# Side-chain changes in a nanobody modeled against pyrimidine dimer DNA glycosylase

A tyrosine borne on a helix, offering both an aromatic ring and a hydroxyl group, marks the site studied here on the pyrimidine dimer DNA glycosylase of Bacillota. The binder is a nanobody (VHH). All structures are models, and every verdict on binding is a prediction drawn from them, not a measurement.

Target sequence: MRLWHQDIIELLPRQQLLGQHRECCALRGNGWGRKHETVDYVFRYSPYRLFAYHQLVMEEMMERGYRVSKEWLIAEYRGMKCPRYDTLNPVDLETPIYPEHNQDYLQECLWNLKAKGIDLPINKIK

Starting nanobody: QVQLQESGGGLVQAGGSLRLSCVASGREEDIKFLVWFRQAPGKERKFVAAILKGYTAYAESVKGRFTISRDNAKNTVHLQMNSLKPEDTAVYYCHSRGSSYVYNYWGKGTQVTVSS

A model of the two together, with the target as the first chain:
């Protein structure tokens, strides 16, 4: 489980994009705060940042014509099996949404995908 | 930088209607995701409604009474508020994230006051 660097979301193959959506759903719900080496930094920030990251994933899915359950557009929504937040205060976001999504992390993500036989078109990374 | 400007707030009697607008201006005109939040006095901001690529979602407290819509030609998002209740009294903010790599934008808010 990991959050792919936000700059490669638009380039992910279908399976990785759909997988990222499922992982965002899990992390927004009962997966929040559960120790996991690759995503522990996510829990050090407001959950609103995860909602913002998930929006990037859902936006790309919608651009490709993939189905998205509209409830995930609700900031407080945490899935059918997890009670919603009473409120989820928006916070000011920076670019990138997580400072851990830096150039070193981008290279780590590209290497991880390449090890799986996935070569992204690096000339299209914004 | 994108600027967001809300309009359409005011004083209305319970049961009445208002139509809020959020106009985006500036260099970042590709606003794809827009959320209305509201903040009652002494309370935290609460989600009201969102629109992304034609998908809409609503807080349970406003479902069936409020309708969010987008006018792509004018880069404007509307919030039609019907059957207003005193509990809807708040400052309403539009909030948008621009293209995938752009900083968050907030409007200055528009006051909605619903008298009993």
């Amino acid at each position: 489980m990991r959050l792919w660097h936000q700059d490669i979301i638009e380039l992910l193959p279908r399976q990785q994009l759909l997988g990222q959506h499922r992982e965002c759903c899990a992390l927004r719900g009962n997966g929040w705060g559960r120790k996991h080496e690759t995503v522990d930094y996510v829990f050090r920030y407001s959950p609103y940042r995860l909602f913002a990251y998930h929006q990037l994933v859902m936006e790309e899915m919608m651009e490709r014509g993939y189905r998205v359950s509209k409830e995930w557009l609700i900031a407080e929504y945490r899935g059918m099996k997890c009670p919603r937040y009473d409120t989820l205060n928006p916070v000011d976001l920076e670019t990138p949404i997580y400072p851990e999504h830096n150039q070193d992390y981008l290279q780590e993500c590209l290497w991880n995908l390449k090890a799986k036989g996935i070569d992204l078109p690096i000339n299209k990374i914004k | 930088q994108v600027q967001l400007q809300e309009s359409g707030g005011g004083l209305v009697q319970a049961g009445g209607s208002l139509r809020l607008s959020c106009v985006a201006s500036g260099r970042e005109e590709d606003i794809k995701f827009l959320v209305w939040f509201r903040q009652a006095p002494g309370k935290e901001r609460k989600f009201v409604a969102a629109i992304l690529k034609g998908y809409t979602a609503y807080a349970e407290s406003v479902k069936g009474r409020f309708t969010i819509s987008r006018d792509n030609a004018k880069n404007t998002v509307h919030l039609q508020m019907n059957s207003l209740k005193p509990e809807d009294t708040a400052v309403y903010y539009c909030h948008s994230r621009g293209s995938s790599y752009v900083y968050n934008y907030w409007g200055k808010g528009t006051q909605v006051t619903v008298s009993s």

Numbering is sequential along each chain and follows no antibody scheme. All mutations are in the binder, and each variant is built from, and compared with, the best design so far.

(1) Lys32Gly removes a CDR1 side chain that lies against target Glu59 and forms a salt bridge with it. The mutation is computed to be neutral and is not kept. Gly32 has no lasting contact, while binder Arg97 gains one with target Ala52. The salt bridge probably contributes little, as is common for ion pairs exposed to water.

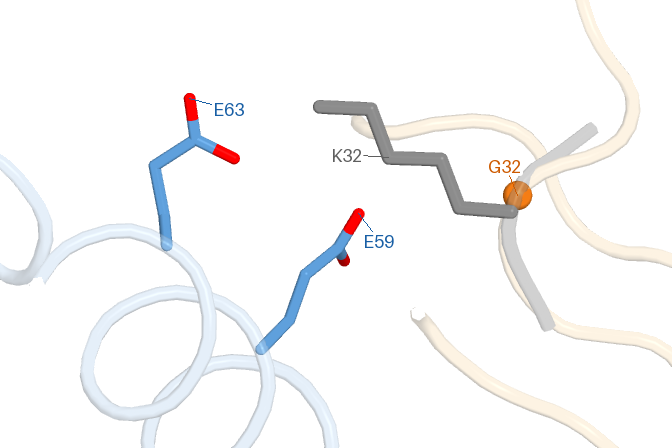
Lys32Gly near target Glu59 and Glu63, with the old side chain in gray, the new residue in orange and target residues in blue. Only one of the repeated predictions is pictured each time, with dashes for its possible hydrogen bonds; the text goes by what most predictions agree on, which may be fewer bonds.

(2) Lys32Asn replaces the same partner of target Glu59 with a short amide. Predicted stability is about the same, so the starting design stands. Asn32 only grazes Glu59, which again suggests that the charge is dispensable.

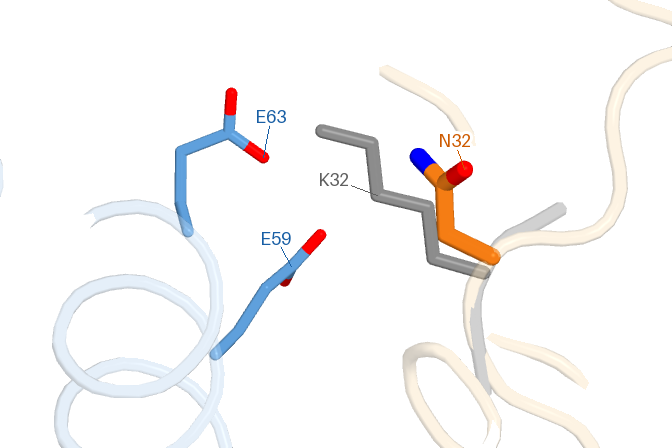
Lys32Asn, shown with target Glu59 and Glu63.

(3) Lys53Gly/Thr56Lys alters CDR2, where Lys53 rests on target Met62 and pairs with Glu63, and Thr56 just reaches target Lys70. The pair is predicted to stabilize the complex greatly and is carried forward. Both new residues make only marginal contact, but binder Phe33 and Leu52 now meet target Met58, and Phe33 reaches target Glu59 as binder Lys32 leaves it. Glycine may let the loop settle closer to the helix, although neither mutation is tested alone.

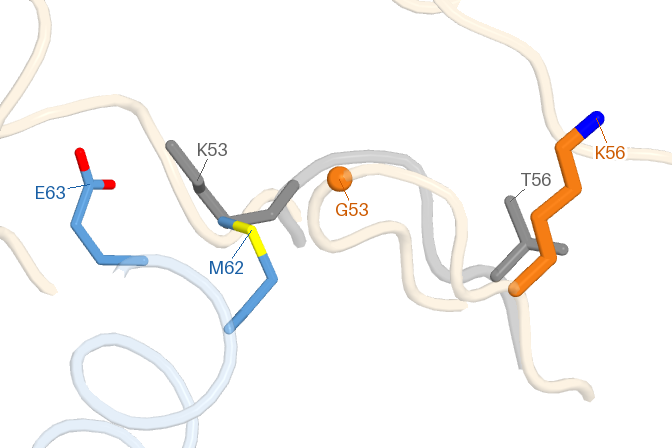
Lys53Gly/Thr56Lys, shown with target Met62 and Glu63.

(4) Arg97Met/Ser100Gly changes CDR3. Arg97 lies along target Ala52, Gln55 and Leu56 and forms a salt bridge with Glu59, while Ser100 brushes target Gln6 and Asp7. The variant is computed to be strongly unfavorable and is dropped. Met97 contacts target Phe51, Ala52 and Gln55, and Gly100 makes only faint contact. Losing the charged, hydrogen-bonding tip of arginine is a plausible cause, though the glycine may share the blame.

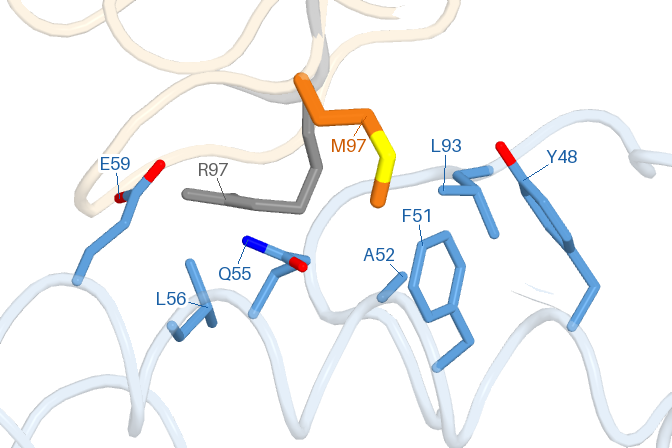
Arg97Met among target residues including Phe51, Ala52, Gln55 and Glu59.

(5) Phe33Gln exchanges a CDR1 ring that touches target Gln55, Met58, Glu59 and Leu73 for an amide. It is predicted to destabilize the complex severely, and Phe33 stays. Gln33 makes a hydrogen bond to target Gln55 but gives up the other contacts, and binder Phe47 loses target Leu73 and Ala75. A polar bond apparently cannot replace nonpolar burial here.

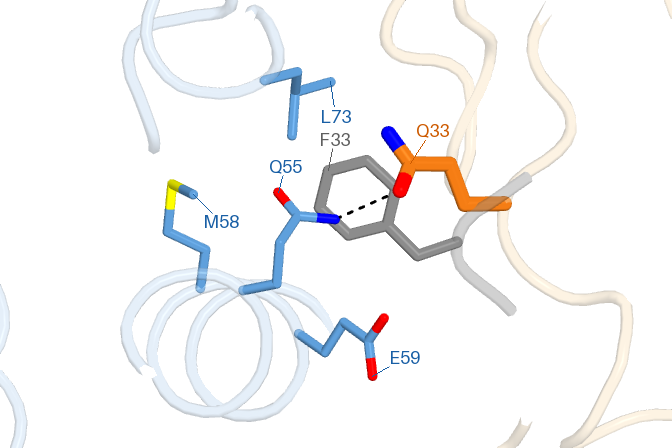
Phe33Gln beside target Gln55, Met58, Glu59 and Leu73.

(6) Ser100Lys lengthens a CDR3 residue that scarcely reaches target Gln6 and Asp7. The mutation is computed to be favorable, and this variant becomes the best design so far. Lys100 forms a salt bridge with target Asp7 and leans on Leu56, so its charged tip and hydrocarbon stem both seem well placed. Binder Lys46 also pairs with target Asp86, and binder Tyr55 meets target Lys70, so part of the gain may arise elsewhere.

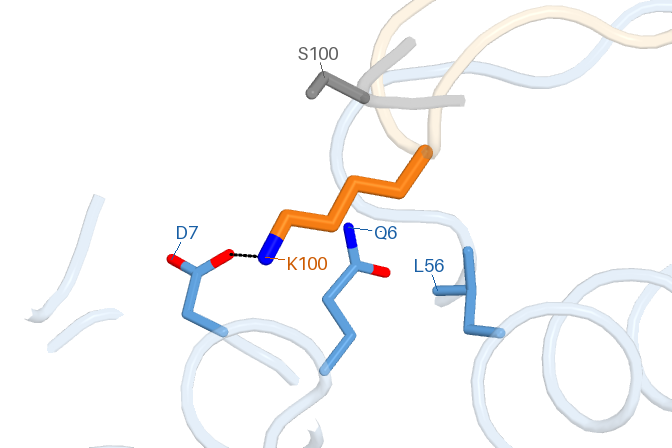
Ser100Lys with target Gln6, Asp7 and Leu56, the old binder laid onto the new pose.

(7) Phe33Leu replaces the ring, which now touches target Phe51, Gln55 and Leu73, with a branched aliphatic group. No appreciable change in stability is predicted, and the mutation is not adopted. Leu33 retains the contacts with Phe51 and Gln55. Set beside the glutamine result, this suggests that the position needs hydrophobic bulk but not aromaticity.

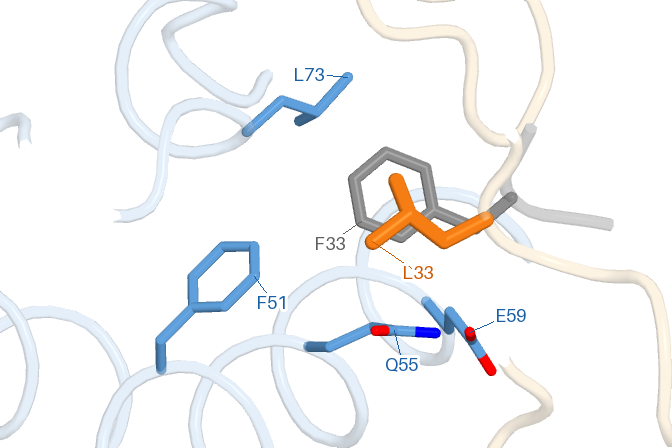
Phe33Leu beside target Phe51, Gln55, Glu59 and Leu73.

(8) Asn104Gln extends a CDR3 amide that hydrogen-bonds to target Tyr48 and the backbone of Val91. The computed effect is neutral, so Asn104 remains. Gln104 keeps the Val91 bond, while binder Arg97 takes up a bond to Tyr48, which may compensate.

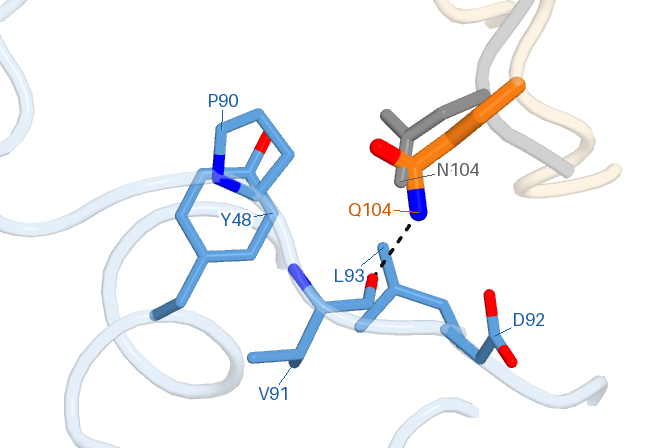
Asn104Gln with target Tyr48 and the stretch from Pro90 to Leu93.

(9) Arg97Leu/Asn104Gln combines that extension with a leucine at position 97. In the best design so far, Arg97 lies against target Tyr48, Ala52 and Gln55, hydrogen-bonding to Gln55 and the Ala52 backbone. The combination is predicted to destabilize the complex and is set aside. Leu97 touches Ala52 and Gln55 without either bond, and Gln104 contacts target Val91, Asp92 and Leu93. Since Asn104Gln alone is neutral, losing arginine is the likelier cause, perhaps compounded because neither position now engages Tyr48.

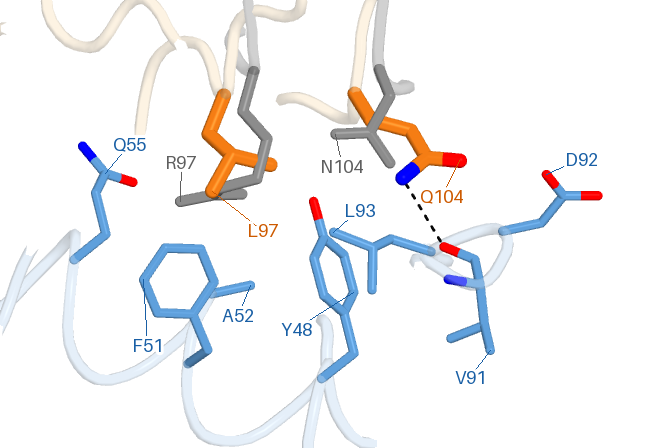
Arg97Leu/Asn104Gln among target residues including Tyr48, Ala52, Gln55 and Val91.

(10) Tyr58Ser/Tyr103Ser removes two rings: Tyr58 in CDR2 skims target Ile74, and Tyr103 in CDR3 rests on target Leu93. The variant is computed to be neither favorable nor unfavorable and is not retained. Ser58 still skims Ile74, and Ser103 has no persistent partner. Both rings therefore appear peripheral.

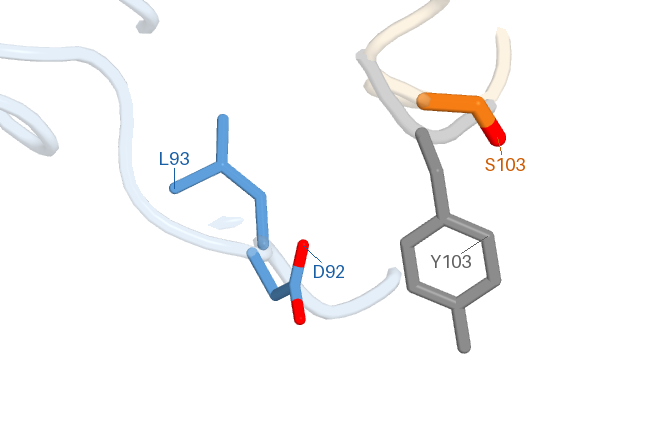
Tyr103Ser near target Asp92 and Leu93.

(11) Arg97Pro/Tyr103Arg replaces the arginine bonded to target Ala52 and Gln55, along with the tyrosine on target Leu93. A large destabilization is predicted, and both mutations are discarded. Pro97 touches Ala52 and Gln55 but cannot donate hydrogen bonds, and Arg103 finds no steady contact. Proline may also distort CDR3, although the two effects cannot be separated.

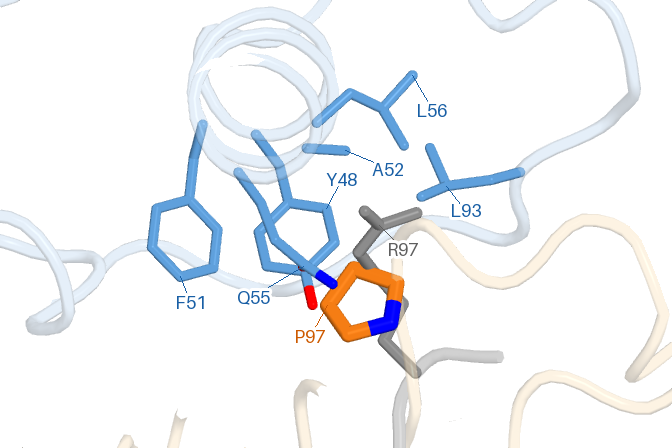
Arg97Pro among target residues including Tyr48, Ala52 and Gln55.

(12) Tyr101Ser shortens a CDR3 residue that hydrogen-bonds to target Asp7 and meets target Thr95 through packing and a backbone hydrogen bond. The complex is predicted to be about as stable as before, and Tyr101 is kept. Ser101 merely brushes target Leu93. New contacts, from binder Arg97 to target Tyr48 and Leu93 and from binder Ser99 to target Leu56, may offset the loss.

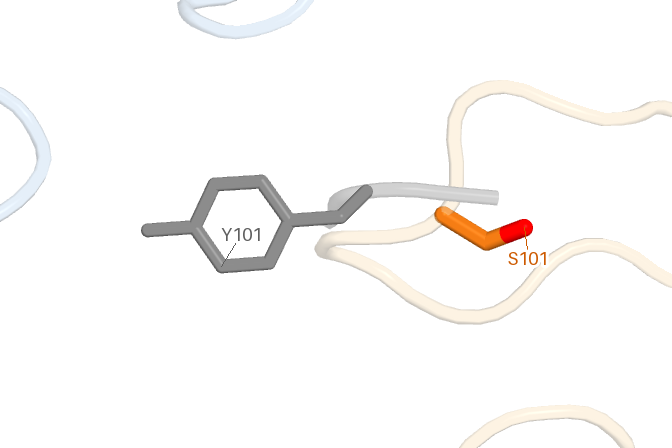
Tyr101Ser, with the old binder laid onto the new pose and no target residue close enough to be drawn.

(13) Lys56Arg/His95Tyr alters a CDR2 residue at the fringe of target Lys70 and a CDR3 residue lying on target Pro90. Together they are computed to be neutral, and neither is carried forward. Arg56 stays marginal, while Tyr95 keeps Pro90 and adds a hydrogen bond to target Tyr48. Binder Lys100 meanwhile loses target Asp7 and Leu56, so gains and losses may cancel.

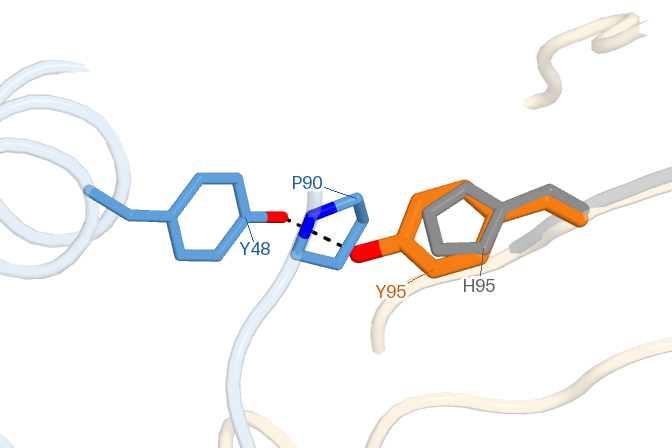
His95Tyr with target Tyr48 and Pro90.

(14) Arg97Val puts a short, branched side chain in place of the arginine spanning target Tyr48, Ala52 and Gln55. This single mutation is predicted to destabilize the complex sharply and is rejected. Val97 touches only Gln55 and makes neither hydrogen bond. It gives the most direct indication that arginine matters here, probably through both its reach and its polar tip.

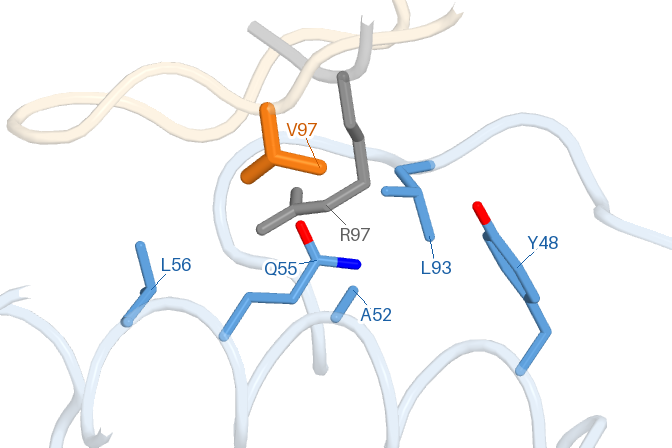
Arg97Val with target Tyr48, Ala52, Gln55, Leu56 and Leu93.

(15) Tyr58Phe/Tyr101Arg changes the tyrosine that skims target Ile74 and the one that engages target Asp7 and Thr95. The result is computed to be unfavorable, leaving the best design so far in place. Phe58 still skims Ile74, but Arg101 holds no contact, even with the acidic Asp7. Serine is tolerated at both positions, so the missing tyrosine contacts alone do not explain the result. A second positive charge beside binder Lys100 may unsettle the loop.

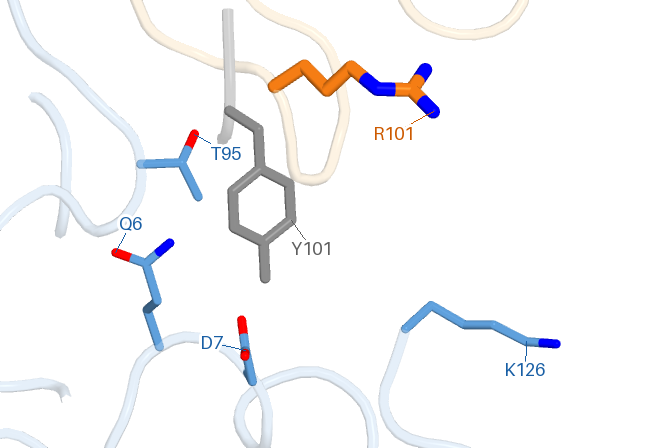
Tyr101Arg with target Gln6, Asp7, Thr95 and Lys126.

(16) Arg97Asp/Lys100Gly reverses the charge of the residue bonded to target Ala52 and Gln55 and removes the lysine that meets target Asp7 and Leu56. The variant is computed to be highly unfavorable and is not kept. Its placement on the target is too uncertain for contacts to be assigned. Exchanging two positive charges for a negative one plausibly suits the surface near target Asp7 and Glu59 poorly.

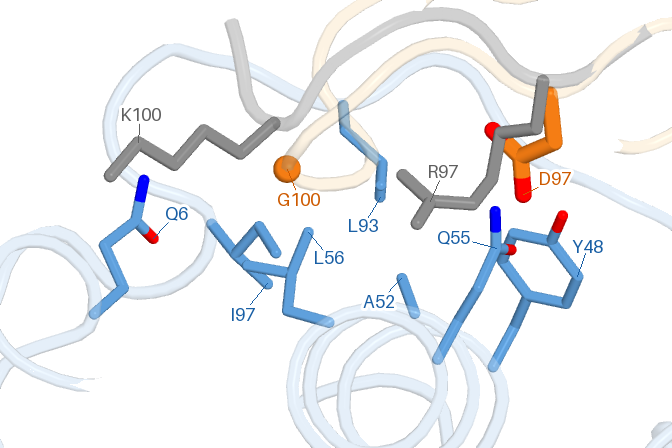
Arg97Asp/Lys100Gly laid onto the earlier design's pose, with target residues including Tyr48, Ala52, Gln55 and Leu56.

The best design overall is variant 6, which carries Lys53Gly/Thr56Lys/Ser100Lys. Its interface is modeled with confidence, and its complex is predicted to be far more stable than that of the starting nanobody.

Final sequence: QVQLQESGGGLVQAGGSLRLSCVASGREEDIKFLVWFRQAPGKERKFVAAILGGYKAYAESVKGRFTISRDNAKNTVHLQMNSLKPEDTAVYYCHSRGSKYVYNYWGKGTQVTVSS

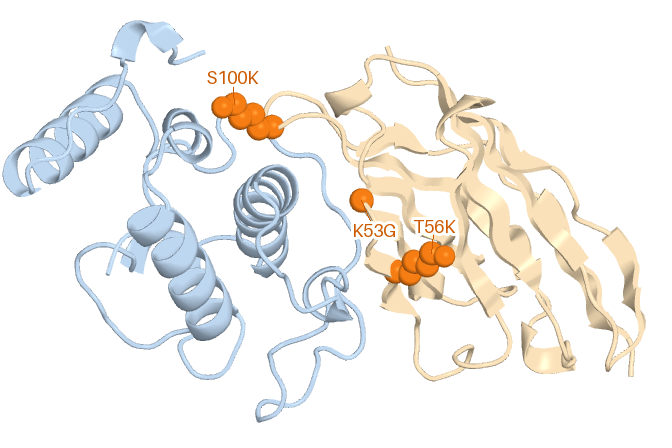
The whole final complex, with the target in pale blue, the binder in pale orange and the side chains that differ from the start as orange spheres.

The predictions favor a binder that covers the target's helical face around Gln55 with arginine at position 97, reaching target Tyr48 and hydrogen-bonding to Ala52 and Gln55, and with a hydrophobic residue, phenylalanine or leucine, at position 33. They also favor Gly53 together with Lys56, and lysine at position 100, although its salt bridge to target Asp7 disappears in several neutral variants. In the model, binder Leu52 and Tyr55 cover target Met62, and framework Phe37 and Trp106 rest on target Pro90, but no variant tests these positions.

Binder positions 32, 58, 95, 101, 103 and 104 each accept at least one substitution with no predicted gain or loss. The predictions argue against a polar amide at position 33, against arginine at 101 (at least alongside Phe58), and most consistently against replacing Arg97, since every variant lacking it is computed to be unfavorable.